# Designing a nanobody against a Bacillaceae acylphosphatase

This site asks a binder to pair with polar groups that are costly to take out of water. A glycine-rich loop offers mostly backbone, and around it lie positively charged arginines and exposed aromatic rings. The target is an acylphosphatase from Bacillaceae, and the binder is a 121-residue nanobody (VHH).

Target sequence: MECWLMKVYGRVQGVGFRYFTQTEALTLNINGWAKNEDDGTVTVYAIGTASSLEAFLTKVETGPPFAKVKKVTVNKQEEWTNPSTFQIR

Starting nanobody: QVQLQESGGGLVQAGGSLRLSCAASRSISDFQGVNWYRQPPGMQRELVATISSGGEIYYADSVKGRFTISRDRARNTVYLQMNSLKPEDTGVYYCNAEFRGTSSGPEPDYWGQGTQVTVSS

A model of the two together, with the target as the first chain:
């Protein structure tokens, strides 16, 4: 189990991005949350197996149909708490 | 709390038109975006159309040229005009409002209960 903190850049707010991310996370057994930030980015906090997180990152980089993801940064976390589901914040 | 109420669904023959409404319990200027989704029978919910707070509009390829999203800020309502309807457009149509996240706490999406659209051949 690993925890990744991702920051998603591009046209990613107001286009269903957090809902898309939640849907993909549930399919991949990823816990965590997605939050729209004041600077226009989306923060994604994701906990799962390394293989599930790699698959999840690919989905996040693709995004829903109306999103335009320009960049995703990933920072692996050394300490984390494991939420019981995947939330939209 | 935000409440969304869809209306305007129904049964229509192929080639016909329907206008869906999504009435919000607070100012639609507060939303980051308002989305229309649809869920065809036995299928996953799919994104159909979006209008952002800045007025940018996006459509799924399957509905471009046939569907038009618009908003009326005075009535706190977002509309989906659906023309040239096909049996493939059959499904439950959901309105979804997105809010900007804040420094702490959940900022969940808001969903309507859905309105059924059935297009007969």
């Amino acid at each position: 189990m690993e925890c990744w903190l991702m920051k998603v850049y591009g046209r990613v707010q107001g286009v269903g991005f957090r809902y898309f991310t939640q849907t993909e996370a549930l399919t991949l057994n990823i816990n965590g949350w997605a939050k729209n930030e004041d600077d226009g980015t989306v923060t994604v906090y994701a906990i799962g197996t390394a293989s599930s997180l790699e698959a999840f990152l690919t989905k996040v980089e693709t995004g829903p149909p109306f999103a335009k993801v320009k960049k995703v940064t990933v920072n692996k976390q050394e300490e984390w708490t494991n939420p019981s589901t995947f939330q939209i914040r | 709390q935000v409440q969304l109420q869809e209306s305007g669904g129904g049964l229509v023959q192929a080639g016909g038109s329907l206008r869906l409404s999504c009435a919000a319990s607070r100012s639609i200027s507060d939303f980051q975006g308002v989305n229309w989704y649809r869920q065809p029978p036995g299928m996953q919910r799919e994104l159909v159309a979006t209008i952002s707070s800045g007025g940018e509009i996006y459509y799924a390829d399957s509905v471009k040229g046939r569907f038009t999203i618009s908003r009326d800020r005075a009535r706190n309502t977002v509309y989906l005009q659906m023309n040239s309807l096909k049996p493939e457009d059959t499904g439950v149509y959901y309105c979804n409002a997105e809010f900007r996240g804040t420094s702490s706490g959940p900022e969940p999406d808001y969903w309507g209960q859905g309105t059924q659209v059935t297009v007969s051949s």

All structures and outcomes here are computed, with binding judged from modelled interfaces and never measured. Numbering runs sequentially along each chain, without an antibody numbering scheme.

Each candidate is made from the working design, the best so far, and compared with it. Mutations are kept only when the candidate is a better predicted binder.

## E98Q

The binder's E98, in CDR3, lies against the target's G14 and hydrogen-bonds to the backbone of G14, V15 and G16. Changing it to glutamine is predicted to be very harmful, and the complex can no longer be modelled reliably. Glutamine has nearly the same shape but no charge, which suggests that the loop's backbone NH groups favor a carboxylate.

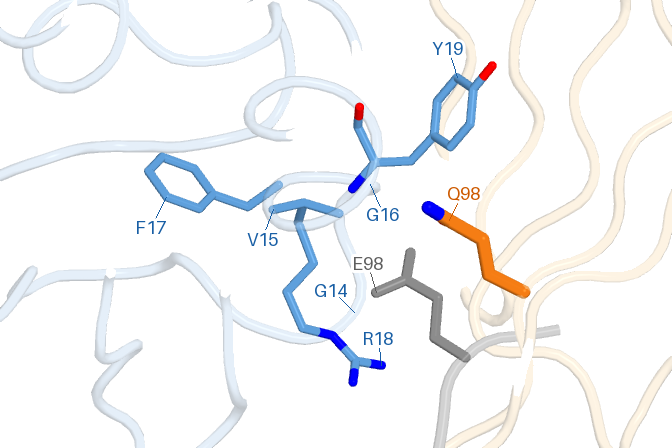
E98Q beside target residues G14 to Y19, with the old side chain gray, the new one orange and the target's residues blue. Throughout, dashed lines are the polar contacts of just the one model drawn; the text goes by what most predictions agree on, which may be fewer bonds.

## F99D + R100T

In CDR3, F99 hydrogen-bonds through its backbone to the target's R18, while R100 grazes the target's N36, E37 and D38. The candidate is a much poorer predicted binder, with no dependable placement. Adding an acid and removing a base near an acidic patch may be unfavorable, but the two effects cannot be separated.

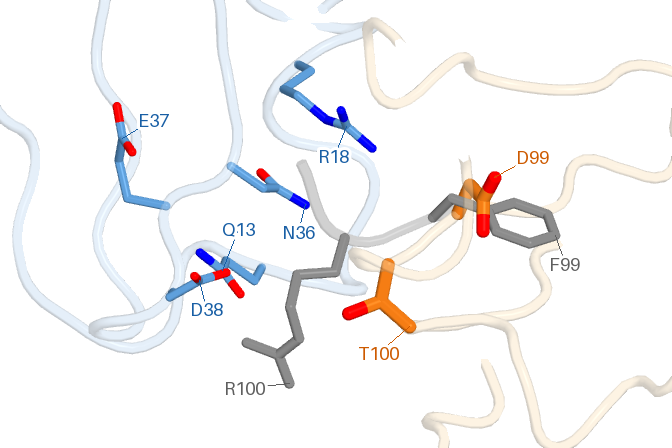
F99D + R100T with target residues Q13, R18, N36, E37 and D38.

## E98V

Valine replaces the CDR3 glutamate that bonds to the target's G14–G16 backbone. The mutation is predicted to be severely harmful, and the binding geometry becomes uncertain. A short hydrocarbon side chain cannot accept hydrogen bonds, so it probably leaves the loop without a partner.

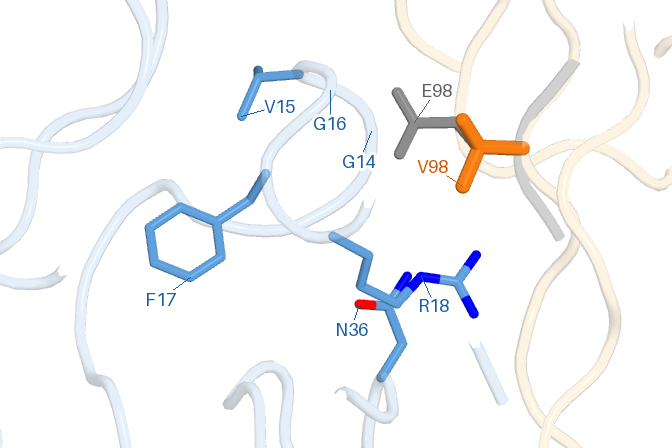
E98V, laid onto the working design's pose, near target residues G14 to R18 and N36.

## D109E

D109 in CDR3 forms a salt bridge with the target's R18 and rests against its I88. Lengthening it to glutamate gives a poorer predicted binder whose position on the target is unclear. Since the charge is unchanged, the likely problem is reach: an extra methylene may carry the carboxylate out of alignment with R18.

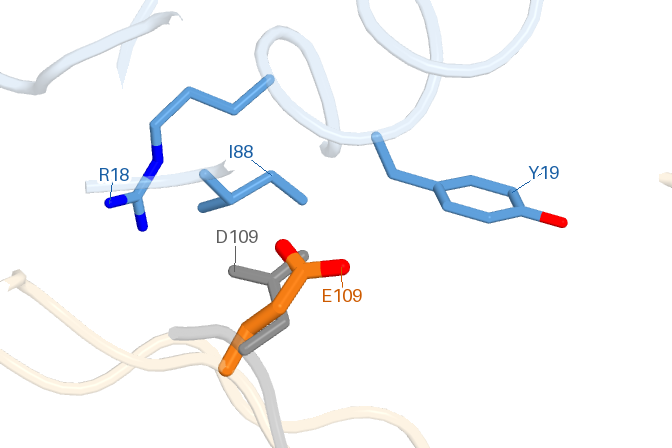
D109E with target residues R18, Y19 and I88.

## Y58T + T102V

Y58 in CDR2 lies against the target's R11 and F66 and hydrogen-bonds to R11, while T102 in CDR3 just brushes the target's K35. Together the mutations are predicted to be very harmful, and no trustworthy complex emerges. Threonine is probably too short to cover what the ring did, although T102V may contribute.

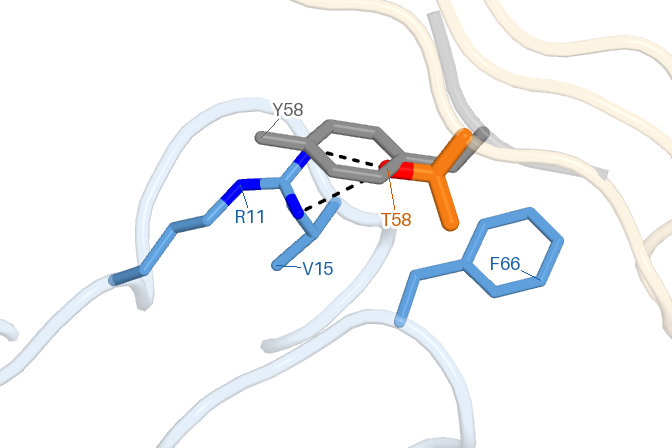
Y58T with target residues R11, V15 and F66.

## G33L + Y59D

G33 in CDR1 makes slight contact with the target's G14, as Y59 in CDR2 does with its F66. This candidate is a far poorer predicted binder and cannot be placed with confidence. Such light contacts explain little, though leucine may crowd a space that glycine leaves open.

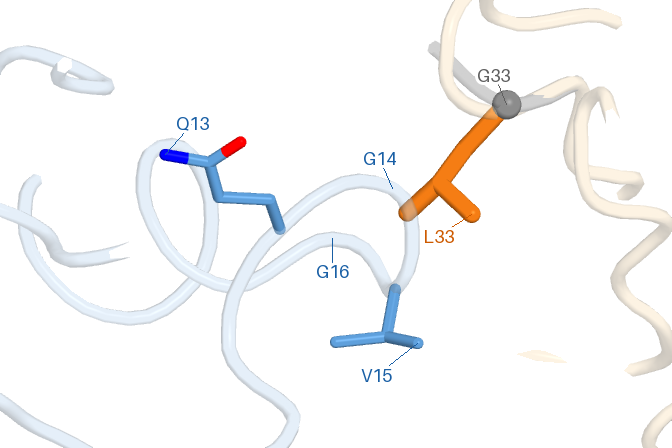
G33L, laid onto the working design's pose, beside target residues Q13 to G16.

## Q32A

Q32 in CDR1 sits against the target's Q13 and G14. Shortening it to alanine is predicted to be helpful, and this candidate becomes the working design. A32 keeps the contact with Q13 and gives up the one with G14. No new contact explains the gain, but a small side chain may fit more easily at the loop's edge.

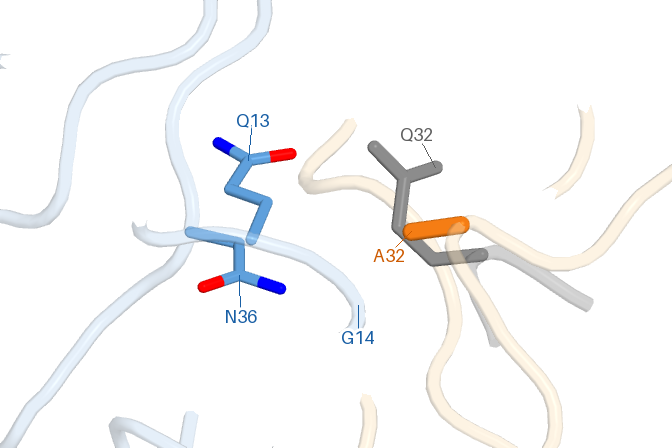
Q32A with target residues Q13, G14 and N36.

## N35D + T50I

The binder's N35, in CDR1, skims the target's G14–G16 loop, and T50 in CDR2 leans on its F66. The pair is predicted to be strongly harmful, leaving the pose unresolved. Aspartate may put a second negative charge too near the binder's E98, or isoleucine may be too bulky beside F66.

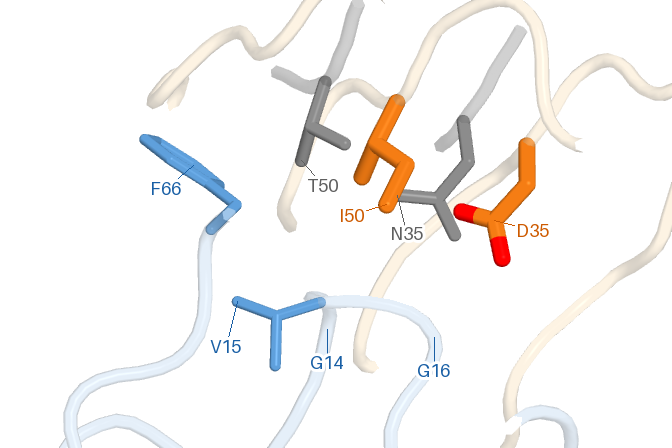
N35D + T50I with target residues G14, V15, G16 and F66.

## G33A + T50I + G101S

G33 lightly touches the target's G14, T50 contacts its F66, and G101 in CDR3 grazes its Q13 and N36–D38. The result is a much poorer predicted binder with no reliable pose. All three mutations add bulk, and losing glycines may also restrict the loops. T50I and substitution of G33 are recurring suspects, but neither is isolated.

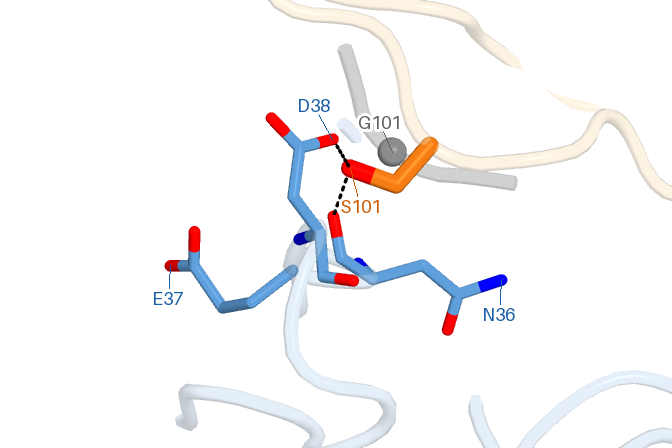
G101S with target residues N36, E37 and D38.

## N35S + Y59L + F99G

The binder's N35 and Y59 have only glancing contacts, with the target's G14–G16 loop and F66 respectively. In the working design, the backbone of F99 hydrogen-bonds to the target's N36. The combination is a better predicted binder, and all three mutations are carried forward.

G99 now makes backbone hydrogen bonds to both R18 and N36 of the target. S35 has no consistent contact, L59 still just brushes F66, and A32 loses its contact with the target's Q13. Glycine may let CDR3 settle into a better bonding geometry, though the gain belongs to the set as a whole.

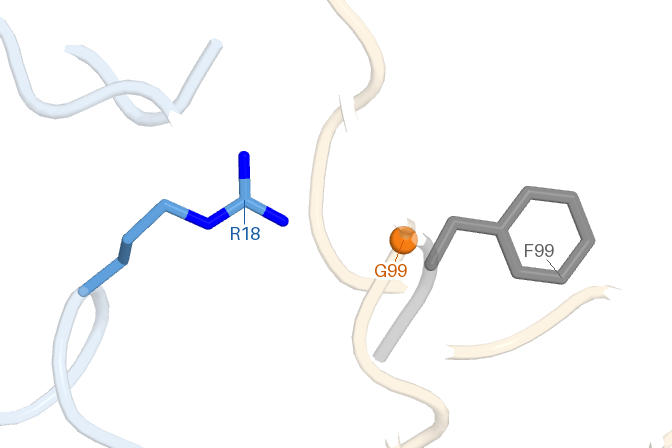
F99G beside the target's R18.

## S52I + L59Y

In CDR2, S52 only just reaches the target's G14, and L59, which here returns to tyrosine, grazes its F66. The pair is predicted to be helpful and joins the working design. I52 now sits firmly against G14, while Y59 remains peripheral. Isoleucine plausibly fills space over a residue that has no side chain, although the restored tyrosine may also help.

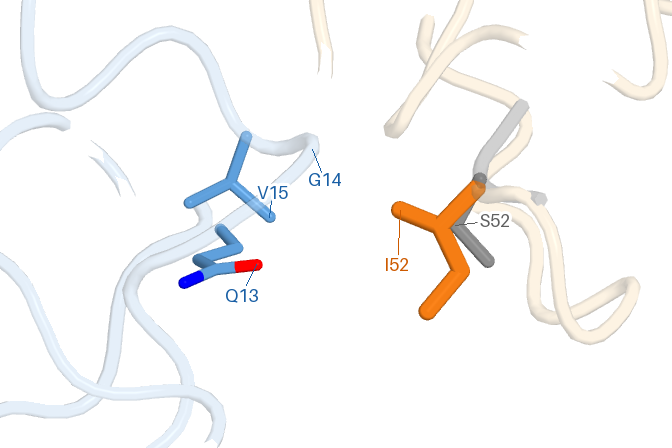
S52I with target residues Q13, G14 and V15.

## E98H + P108L

E98 now hydrogen-bonds to the target's N36 as well as its G14–G16 backbone, and P108 in CDR3 lightly touches the target's R18 and I88. This candidate is a far poorer predicted binder. H98 still lies against G14 but makes none of those hydrogen bonds. L108 gains contact with the target's R89 as the binder's P106 loses it. The missing bonds are the likelier cause, given the other substitutions of E98.

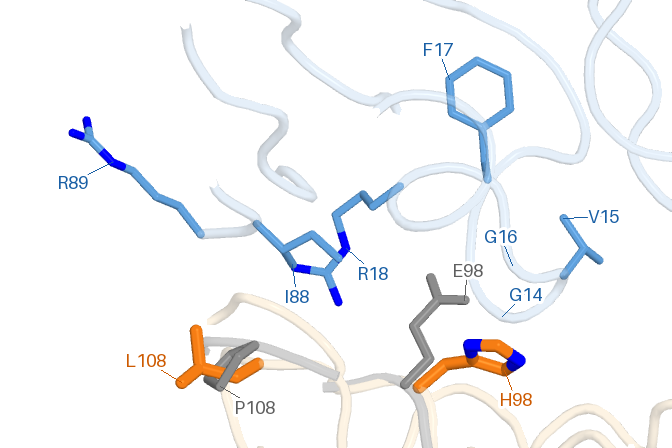
E98H + P108L with target residues G14 to R18, I88 and R89.

## Y58R + G101Y + E107Q

Y58 rests on the target's R11 and F66, while G101 skims its R18, K35, N36 and R89. E107 in CDR3 makes a backbone hydrogen bond to R18. The three mutations together are predicted to be very harmful.

R58 keeps the F66 contact but brings a positive charge close to R11. Y101 meets the target's E37 and D38, and Q107 retains the backbone bond. Elsewhere, the binder's E56 forms a salt bridge with R11, and I52 shifts from the target's G14 to V15. Repulsion at R11 and reduced negative charge near R18 could both outweigh the added contacts.

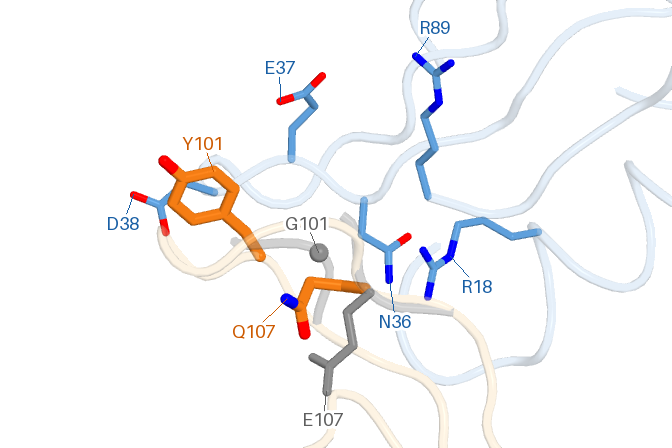
G101Y + E107Q with target residues R18, N36, E37, D38 and R89.

## Y58W

Tryptophan replaces the CDR2 tyrosine that spans the target's R11 and F66. The candidate is a poorer predicted binder. W58 contacts the target's P65 and F66 but leaves R11, while A32 regains the target's Q13. Aromatic character alone seems insufficient when the ring no longer lies against the arginine.

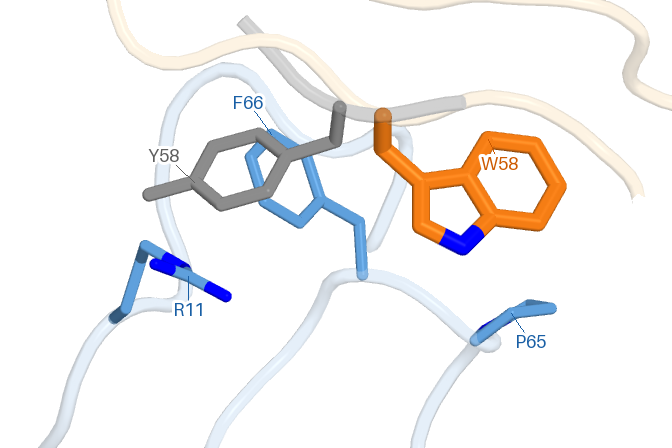
Y58W with target residues R11, P65 and F66.

## G33D + I52V + R100E

G33 grazes the target's G14, I52 sits against that same glycine, and R100 lightly contacts the target's N36. The set is predicted to be severely harmful, and the model gives no dependable arrangement. Aspartate may crowd the loop, valine may underfill the space over G14, and glutamate may be repelled by the target's E37 and D38. Their shares are unknown.

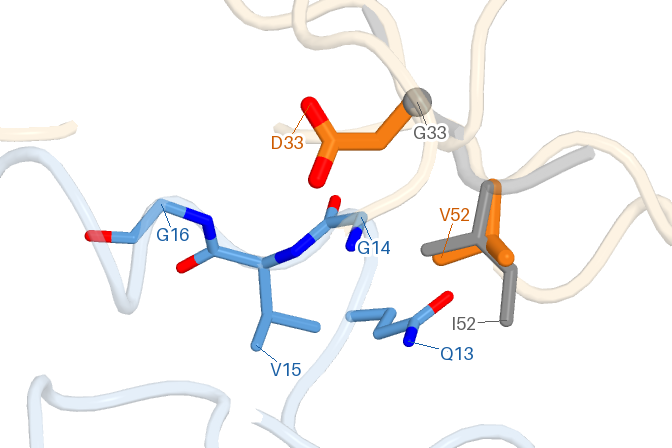
G33D + I52V, laid onto the working design's pose, beside target residues Q13 to G16.

## E98L

Leucine takes the place of the glutamate that bonds to the target's G14–G16 backbone and N36. This is a much poorer predicted binder, without a credible pose. Leucine is closer to glutamate in size than valine is, so the shared outcome points to the missing carboxylate more than to unfilled space.

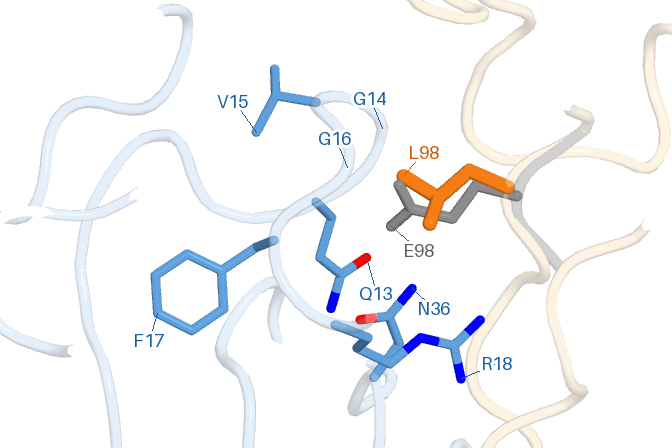
E98L, laid onto the working design's pose, near target residues Q13 to R18 and N36.

## Y58R + R100K

Y58 contacts the target's R11 and F66, and R100 brushes its N36. The two mutations are predicted to be harmful. R58 stays on F66 but again places like charge near R11, while K100 remains marginal. A32 regains the target's Q13, T50 hydrogen-bonds to its G14 backbone, and I52 moves from G14 to V15. With R100K so conservative, replacing the tyrosine is the likelier cause.

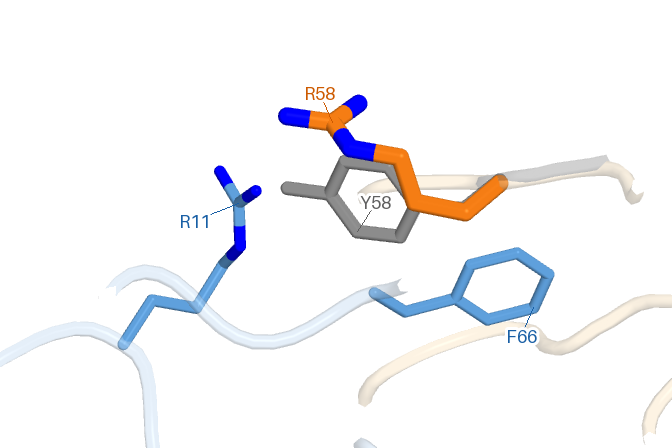
Y58R with target residues R11 and F66.

## Y58D

Aspartate replaces the ring lying against the target's R11 and F66. The result is a poorer predicted binder, even though D58 keeps contact with F66 and both it and the binder's E56 form salt bridges with R11. Exposed ion pairs often gain little over interactions with water. Since both charges fare worse here, tyrosine's fit across the two target residues probably matters more than charge.

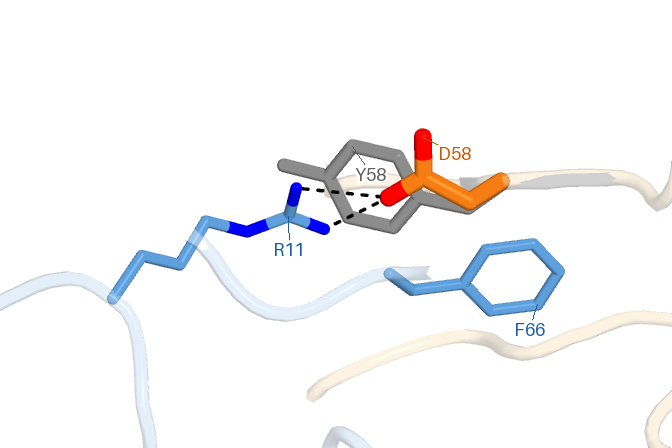
Y58D with target residues R11 and F66.

## The resulting design

The best design overall is the one produced by S52I + L59Y. It differs from the start by Q32A + N35S + S52I + F99G, is a far better predicted binder, and has a confidently modelled interface.

Final nanobody: QVQLQESGGGLVQAGGSLRLSCAASRSISDFAGVSWYRQPPGMQRELVATIISGGEIYYADSVKGRFTISRDRARNTVYLQMNSLKPEDTGVYYCNAEGRGTSSGPEPDYWGQGTQVTVSS

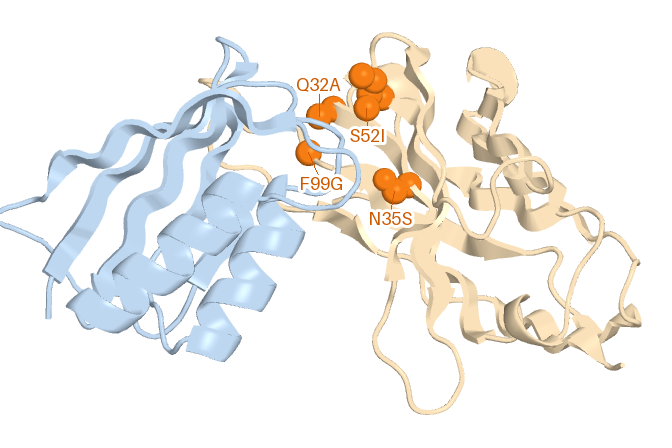
The whole final complex, with the target pale blue, the binder pale orange and the side chains that differ from the start as orange spheres.

## What this target wants from a binder

Above all, the predictions favor a glutamate at binder position 98, bonding to the target's G14–G16 backbone and N36. Every replacement tried is predicted to be very harmful, even glutamine. At binder position 109, they prefer aspartate to the longer glutamate as the partner for the target's R18. That arginine also bonds to the backbone of the binder's G99 and E107.

Across the target's R11 and F66, the predictions favor tyrosine at binder position 58 over a larger ring or either charge. The binder's L47 and T50 also meet F66, its framework Y37 and W111 cover the target's Y19, and P106 contacts the target's R89. Of these supporting residues, only T50 is varied, and never alone.

A small side chain is favored at binder position 32. Serine at 35, glycine at 99 and a hydrophobic isoleucine at 52 are supported only as parts of combinations. More tentatively, the predictions argue against replacing the binder's G33 or G101, enlarging T50, or putting acids at 99 and 100. Extra contacts elsewhere do not make up for disturbing E98 or Y58 in any modelled candidate.